Mutating a minibinder against a 4Fe-4S ferredoxin-type domain

The target was a 4Fe-4S ferredoxin-type domain-containing protein from Anaerolineae.

Target sequence: MPKRAVFLNYQRCEPQNCEQGVCRAALLCKRHVLQQPQPYEAPELNAEMCLGCALCTTACPSKAVQVLP

Starting binder sequence: SPNVDVEVYEDGGDTIIDIDIDGEETTINVNEVLKLASLLPKGEEKKVKAAIKQFVDFVLYNKDSFSPESVAFVARNFIDFVRDVIRKAKALQ

Predicted complex (target, then binder):
Amino acid sequence: MPKRAVFLNYQRCEPQNCEQGVCRAALLCKRHVLQQPQPYEAPELNAEMCLGCALCTTACPSKAVQVLP
Amino acid sequence: SPNVDVEVYEDGGDTIIDIDIDGEETTINVNEVLKLASLLPKGEEKKVKAAIKQFVDFVLYNKDSFSPESVAFVARNFIDFVRDVIRKAKALQ
Repeated sequence: MPKRAVFLNYQRCEPQNCEQGVCRAALLCKRHVLQQPQPYEAPELNAEMCLGCALCTTACPSKAVQVLP
Repeated sequence: SPNVDVEVYEDGGDTIIDIDIDGEETTINVNEVLKLASLLPKGEEKKVKAAIKQFVDFVLYNKDSFSPESVAFVARNFIDFVRDVIRKAKALQ
């Protein structure tokens, strides 16, 4: 069965445009799929941890966090 | 649905990514992209490294679990990002 997962579109990700440089999508993800090393840096995505809940997609103002089609 | 083929392999010590989407072929030398990315501000260079890691992990460990449409979507986005990185870095040389 096709796996439901999230994808980070790095072309859309501009941490400079996030409030205080903080990735809110990374804060929402309790499984740490998205982890921001420091404020103002793009988060890293650890797809192995993703269960496909997609809550994080609602938190990115630039819509850089996407559900795979 | 799209015809997509993605391979990651080593050639001469470099990591090479070959992407074919509906007959349109793109070849990316990861080592050359990373050399170019080192010209960018540190935050942008880290973004390039993260994007490469996401894509390589996807190809090696995950893509067989996804539809051809999803694989093509991920690959197209990676190609677009890499082309943008190359364009920006060469403008600084």

All structures and binding outcomes described here were computed, not measured.

1. G43L, in the binder's second helix, was predicted to be beneficial. Glycine had made no stable contact, whereas leucine lay against target Y40 and E41, probably supplying nonpolar surface where there had been none. Binder K47 also gained a hydrogen bond to the backbone of target Y10. This design became the reference, the base for further mutations.

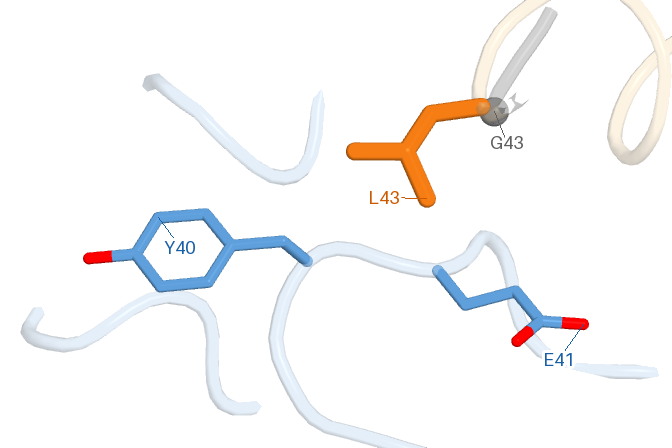
G43L beside target Y40 and E41, with the old side chain in gray, the new one in orange and target residues in blue. Dashes in these pictures mark polar contacts in a single prediction; the text follows the consensus of the predictions, so the two can differ.

2. T27V/F66Y/R87K was predicted to be neutral, and the reference stayed. Binder positions 27 (third strand) and 87 (third helix) had no lasting target contact before or after. In the loop between the second and third helices, tyrosine 66 kept phenylalanine's contacts with target A5 and L68 but lost K3.

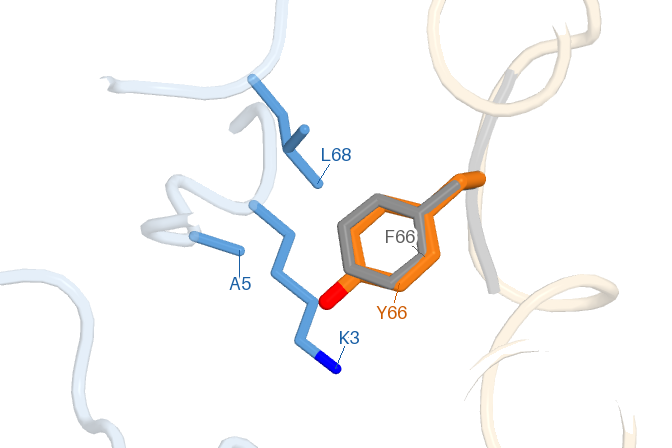
F66Y with target K3, A5 and L68.

3. With D14N/K42D/F66L, predicted affinity increased, and all three mutations were carried forward. Binder positions 14 (second strand) and 42 (second helix) remained out of steady contact, and the smaller L66 only grazed target A5 and L68. Binder S70 now rested on target L68, while binder K46 lost its salt bridge to target E41. These contacts did not readily explain the gain.

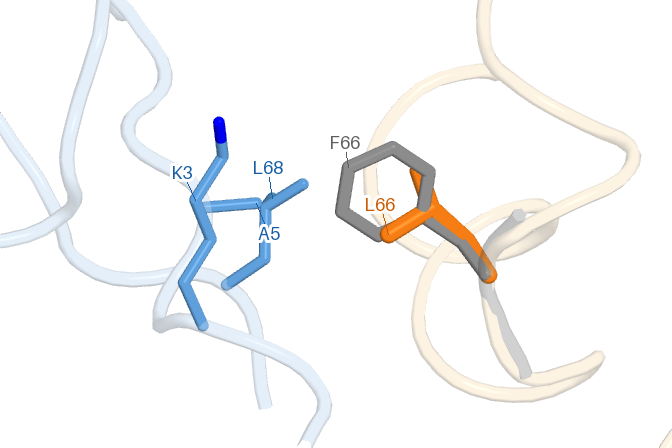
F66L with target K3, A5 and L68.

4. D84N, in the third helix, scored level with the reference and was not kept. Aspartate had only brushed target Q11, and asparagine formed a hydrogen bond to it. Such a bond may add little when both partners could bond to water instead.

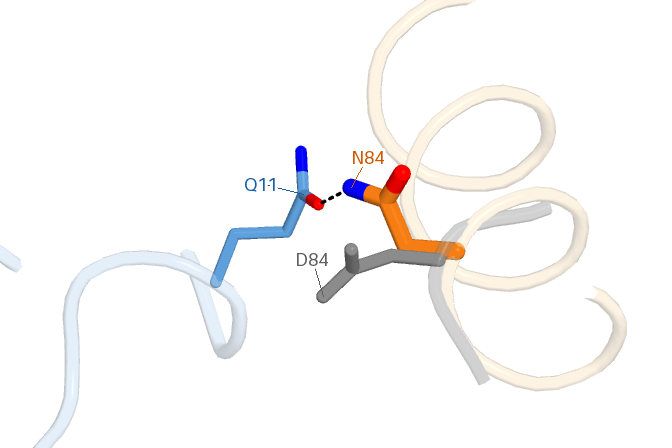
D84N with target Q11.

5. K53M/F73R/F81L was predicted to be strongly deleterious. In the third helix, binder F73 had covered target F7, L68 and P69, but arginine hardly reached L68. Binder L81 still met target Y10 and Q11, and position 53, in the second helix, lost a marginal contact with target N46. Placing a charge at a nonpolar patch was a plausible cause, though not an isolated one.

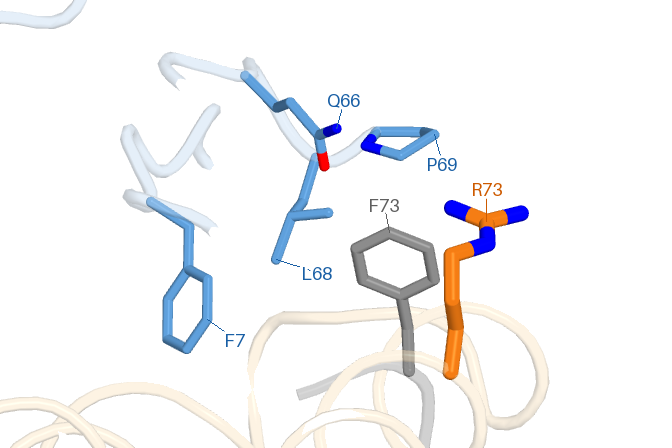
F73R with target F7, Q66, L68 and P69.

6. E44R/K47I/S70G scored below the reference. Arginine 44, in the second helix, removed a like-charge pairing with target E14. Nearby, isoleucine 47 kept lysine's packing on target Y10 and A42, but lost its salt bridge to E14 and its hydrogen bond to the C13 backbone. Glycine 70, in the third helix, gave up serine's bond to the target P69 backbone. The lost polar contacts may have outweighed any relief of repulsion.

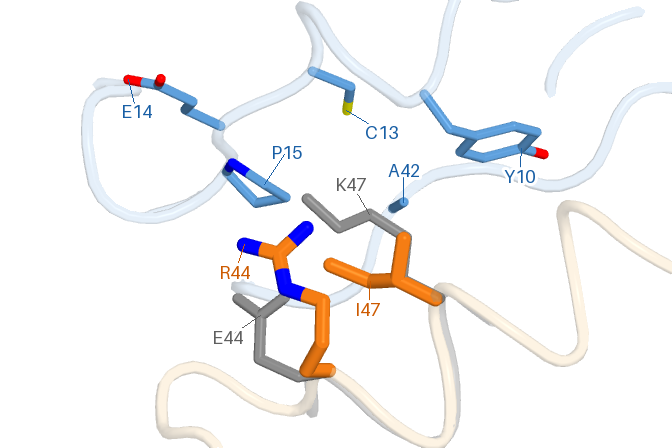
K47I and E44R with target Y10, C13, E14, P15 and A42.

7. Predicted affinity decreased sharply with L43H/Q54M/N77T. Histidine 43 touched target Q16 in place of Y40 and E41. Methionine 54, in the second helix, added packing on target L8 and L45 but could not make glutamine's hydrogen bond to the L8 backbone. Threonine 77, in the third helix, lost a bond to target N9. Wider nonpolar contact apparently did not offset these losses.

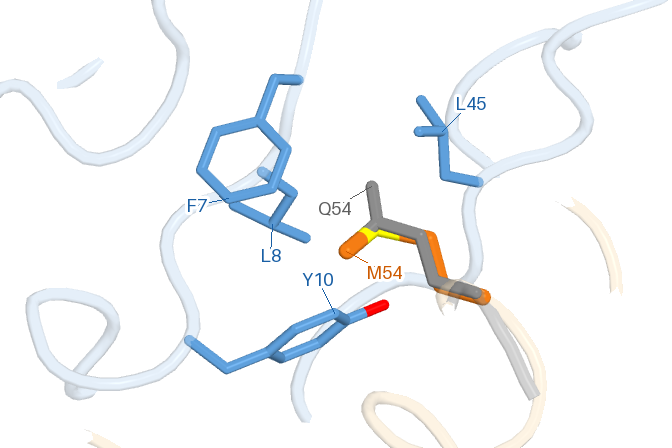
Q54M with target F7, L8, Y10 and L45.

8. L43I/K47Y scored far below the reference. The beta-branched isoleucine kept target E41 but no longer reached Y40. Tyrosine 47 lay against target Y10, C13, P15 and A42, yet lacked the salt bridge and backbone hydrogen bond. As in round 6, packing seemed a poor substitute for lysine's charged tip, although the change at 43 may have contributed.

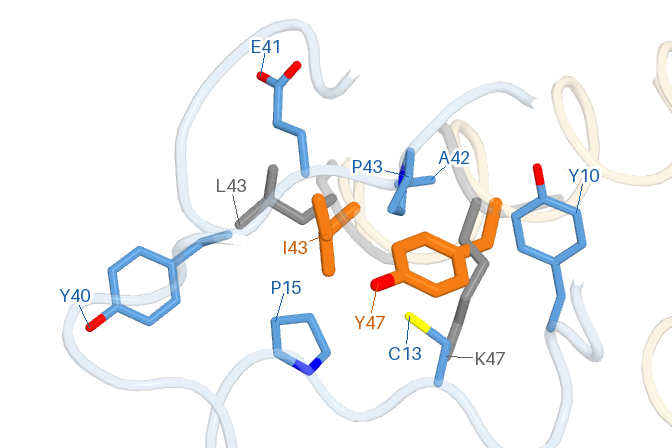
K47Y and L43I with target Y10, C13, P15, Y40, E41 and A42.

9. F73S/D80N/D84N, all in the third helix, was predicted to be deleterious. Serine 73 lost contact with target F7, L68 and P69, and binder N77 let go of target F7 and N9. Position 80 lost its backbone hydrogen bond to target Q11, while N84 again bonded to that residue. Since D84N alone had been neutral, suspicion fell on the other two, especially the missing ring.

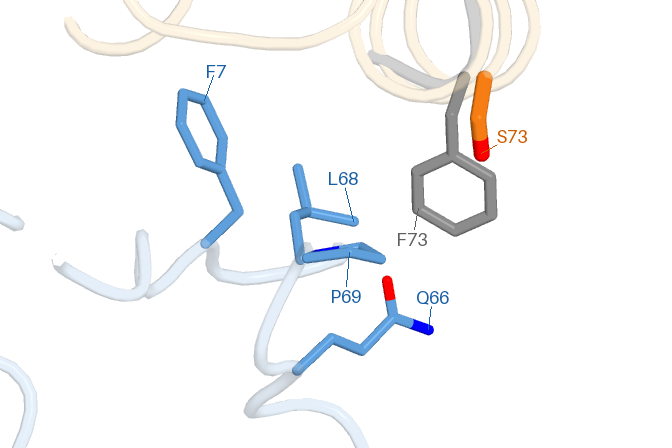
F73S with target F7, Q66, L68 and P69.

10. E69F left predicted affinity essentially unchanged and was not kept. Both glutamate and phenylalanine, early in the third helix, only skimmed target P69. A large hydrophobic side chain presumably offered little where it had no surface to cover.

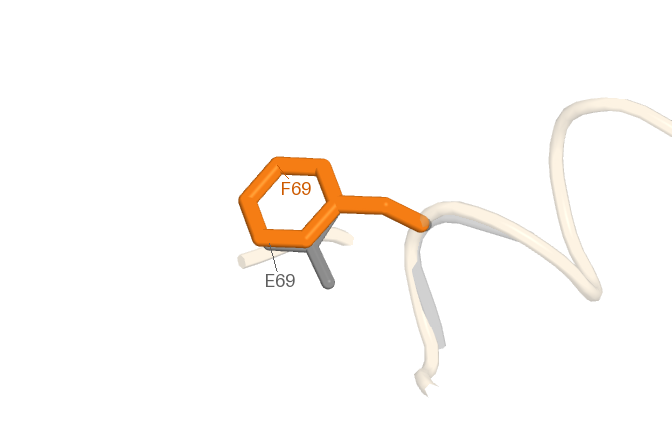
E69F, with no target residue close enough to be drawn.

11. A large decrease in predicted affinity followed K47L/E69K/F81Y. Leucine 47 touched target P15 and A42 but lost Y10 and the polar links to C13 and E14. Lysine 69 leaned on target P69, and tyrosine 81 kept target Y10 and Q11. Losing K47 was again a likely cause, though the hydroxyl added at 81 could also have mattered.

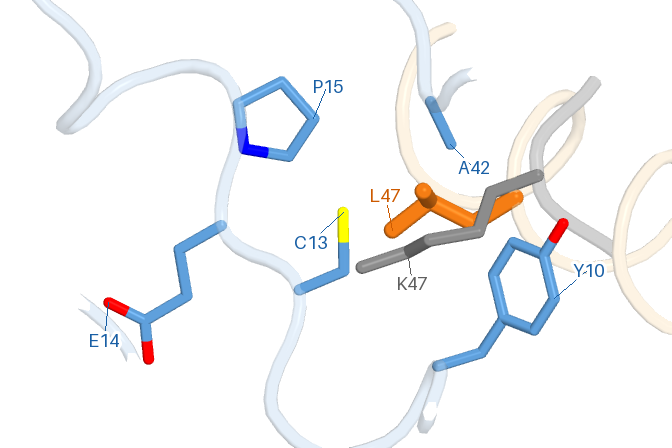
K47L with target Y10, C13, E14, P15 and A42.

12. F81M on its own scored below the reference. Methionine retained target Q11 but lost Y10, suggesting that phenylalanine's flat ring suited that tyrosine better than a flexible chain. The effect spread to the second helix, where binder L43 lost target Y40 and binder K47 lost its salt bridge to target E14.

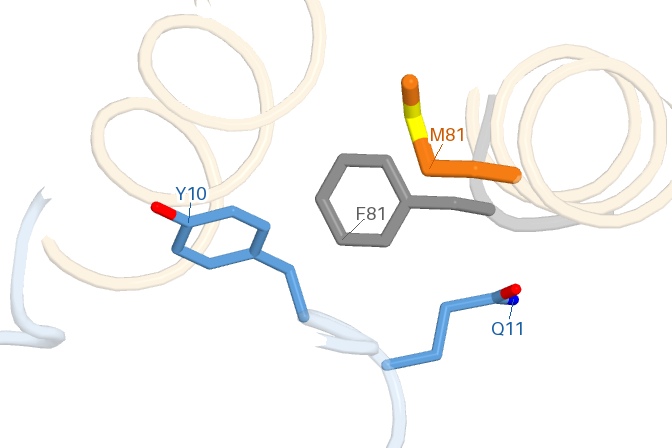
F81M with target Y10 and Q11.

13. A51I/D84L was predicted to be markedly deleterious. Isoleucine 51, in the second helix, touched target Y10 as alanine had, while leucine 84 made no stable contact. Binder K47 lost its salt bridge, and binder S70 its packing on target L68. Extra bulk against Y10 may have displaced the binder, but neither mutation was tested alone.

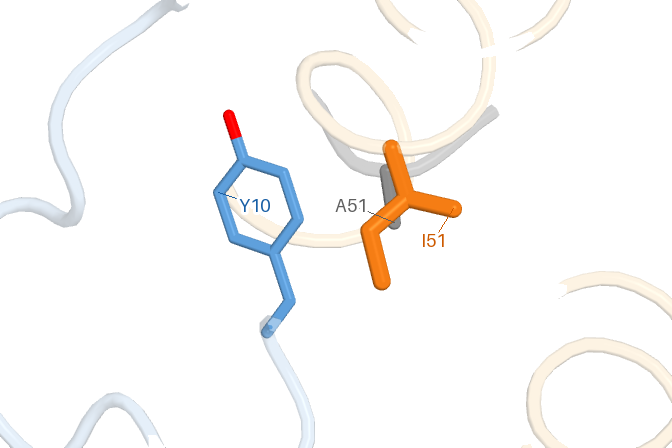
A51I with target Y10.

14. N62H/V74G scored above the reference and replaced it. Late in the second helix, asparagine 62 had scarcely met target A47, whereas histidine's ring rested on target M1, A47 and E48. Glycine 74, in the third helix, gave up most of valine's contact with target F7 and L68. Binder F58 settled on target F7, binder Q54 added packing on target L8, and binder F73 and N77 shifted to target Q66. Either the new histidine contacts or the repacking could have produced the gain.

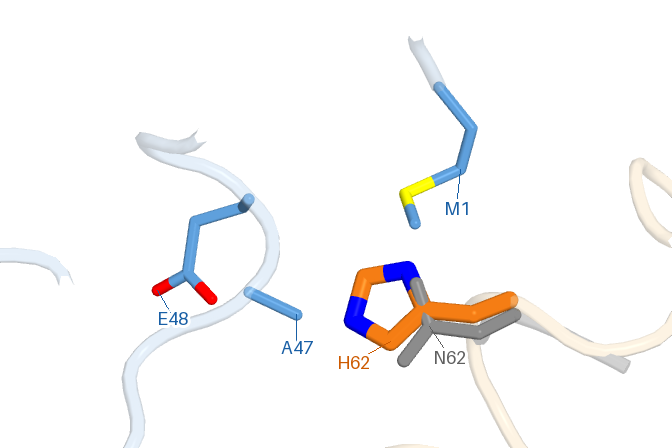
N62H with target M1, A47 and E48.

15. Predicted affinity decreased with K46E/N77T. Glutamate 46, in the second helix, gained a hydrogen bond to the target A42 backbone but put a negative charge beside target E41, which plausibly repelled it. Threonine 77 exchanged asparagine's bond to target Q66 for packing on target F7 and N9.

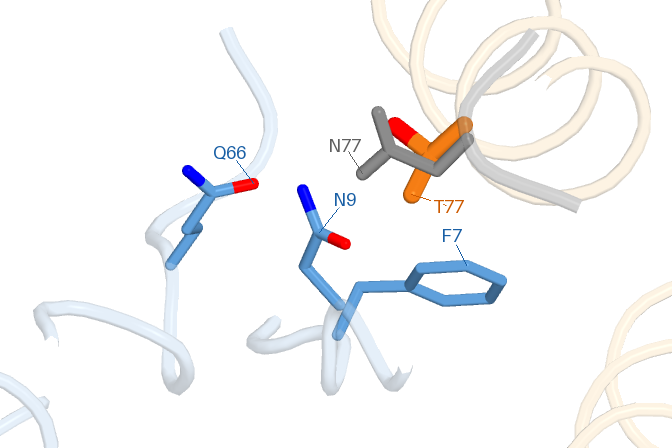
N77T with target F7, N9 and Q66.

16. N77A/D80G was predicted to be neutral, so the reference stood. Alanine 77 lost the bond to target Q66 and only brushed F7 and N9, while position 80 remained marginal to target Q11. That bond therefore seemed dispensable, pointing to K46E, or to threonine itself, as the problem in round 15.

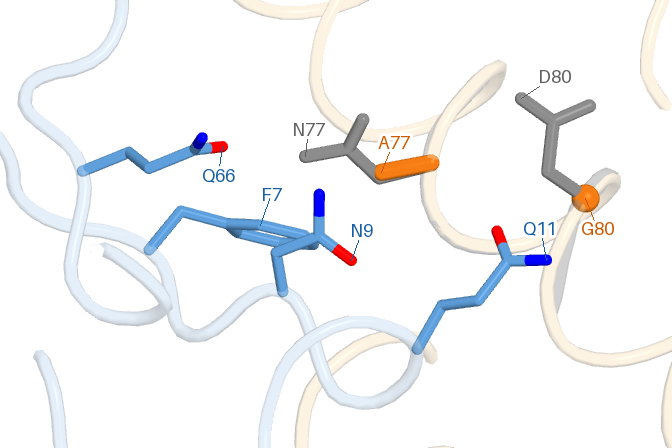
N77A and D80G with target F7, N9, Q11 and Q66.

17. S70T/D80E/F81W scored far below the reference. Threonine 70 preserved serine's contacts with target L68 and P69, and glutamate 80 made no lasting contact. Tryptophan 81 kept target Q11 but lost Y10, and binder L43 slipped off target Y40. The resemblance to round 12 suggested that the larger ring fitted poorly, although it was not tested alone.

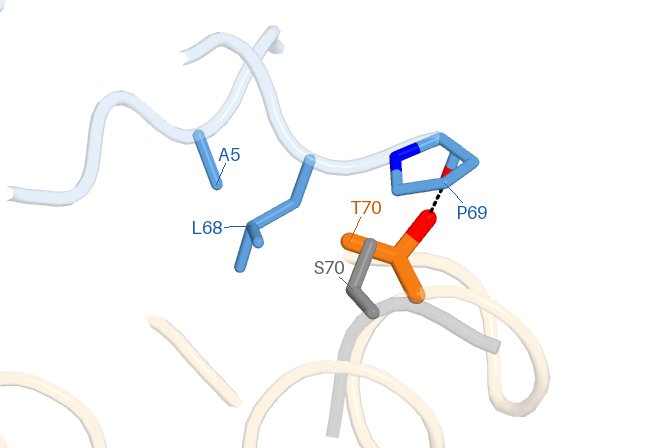
S70T with target A5, L68 and P69.

The best design came from round 14. It carried D14N/K42D/G43L/N62H/F66L/V74G and scored far above the start, with a confidently predicted interface.

Final binder sequence: SPNVDVEVYEDGGNTIIDIDIDGEETTINVNEVLKLASLLPDLEEKKVKAAIKQFVDFVLYHKDSLSPESVAFGARNFIDFVRDVIRKAKALQ

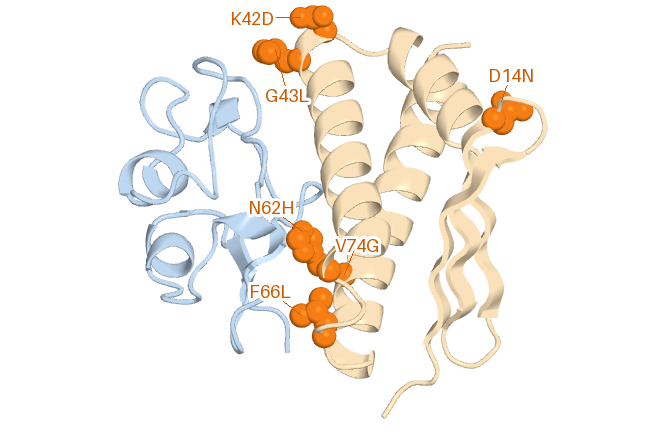
The final complex, with the target in pale blue, the binder in pale orange and side chains that differ from the start as orange spheres.

The predictions favored a binder whose second and third helices enclosed target Y10 and covered the surface around target F7 and L68. The clearest preferences, each from a single mutation, were leucine over glycine at binder position 43, against target Y40 and E41, and phenylalanine over methionine at 81, against target Y10 and Q11. Leucine, tyrosine and tryptophan at 81 also appeared only in poorer designs.

Evidence from combined mutations favored lysine at binder position 47 to reach target E14 and the C13 backbone, a small alanine at 51 against target Y10, glutamine at 54 for the target L8 backbone, and phenylalanine at 73 over target L68 and P69. Histidine 62 with glycine 74 was favored as a pair.

The predictions argued against an acid at binder position 46, an uncharged replacement at 47, added bulk at 51, and a polar or charged residue at 73. Extra contacts were not enough in themselves: a hydrogen bond from position 84 brought no predicted gain, and the salt bridge from binder K46 to target E41 returned in many designs that scored below the reference.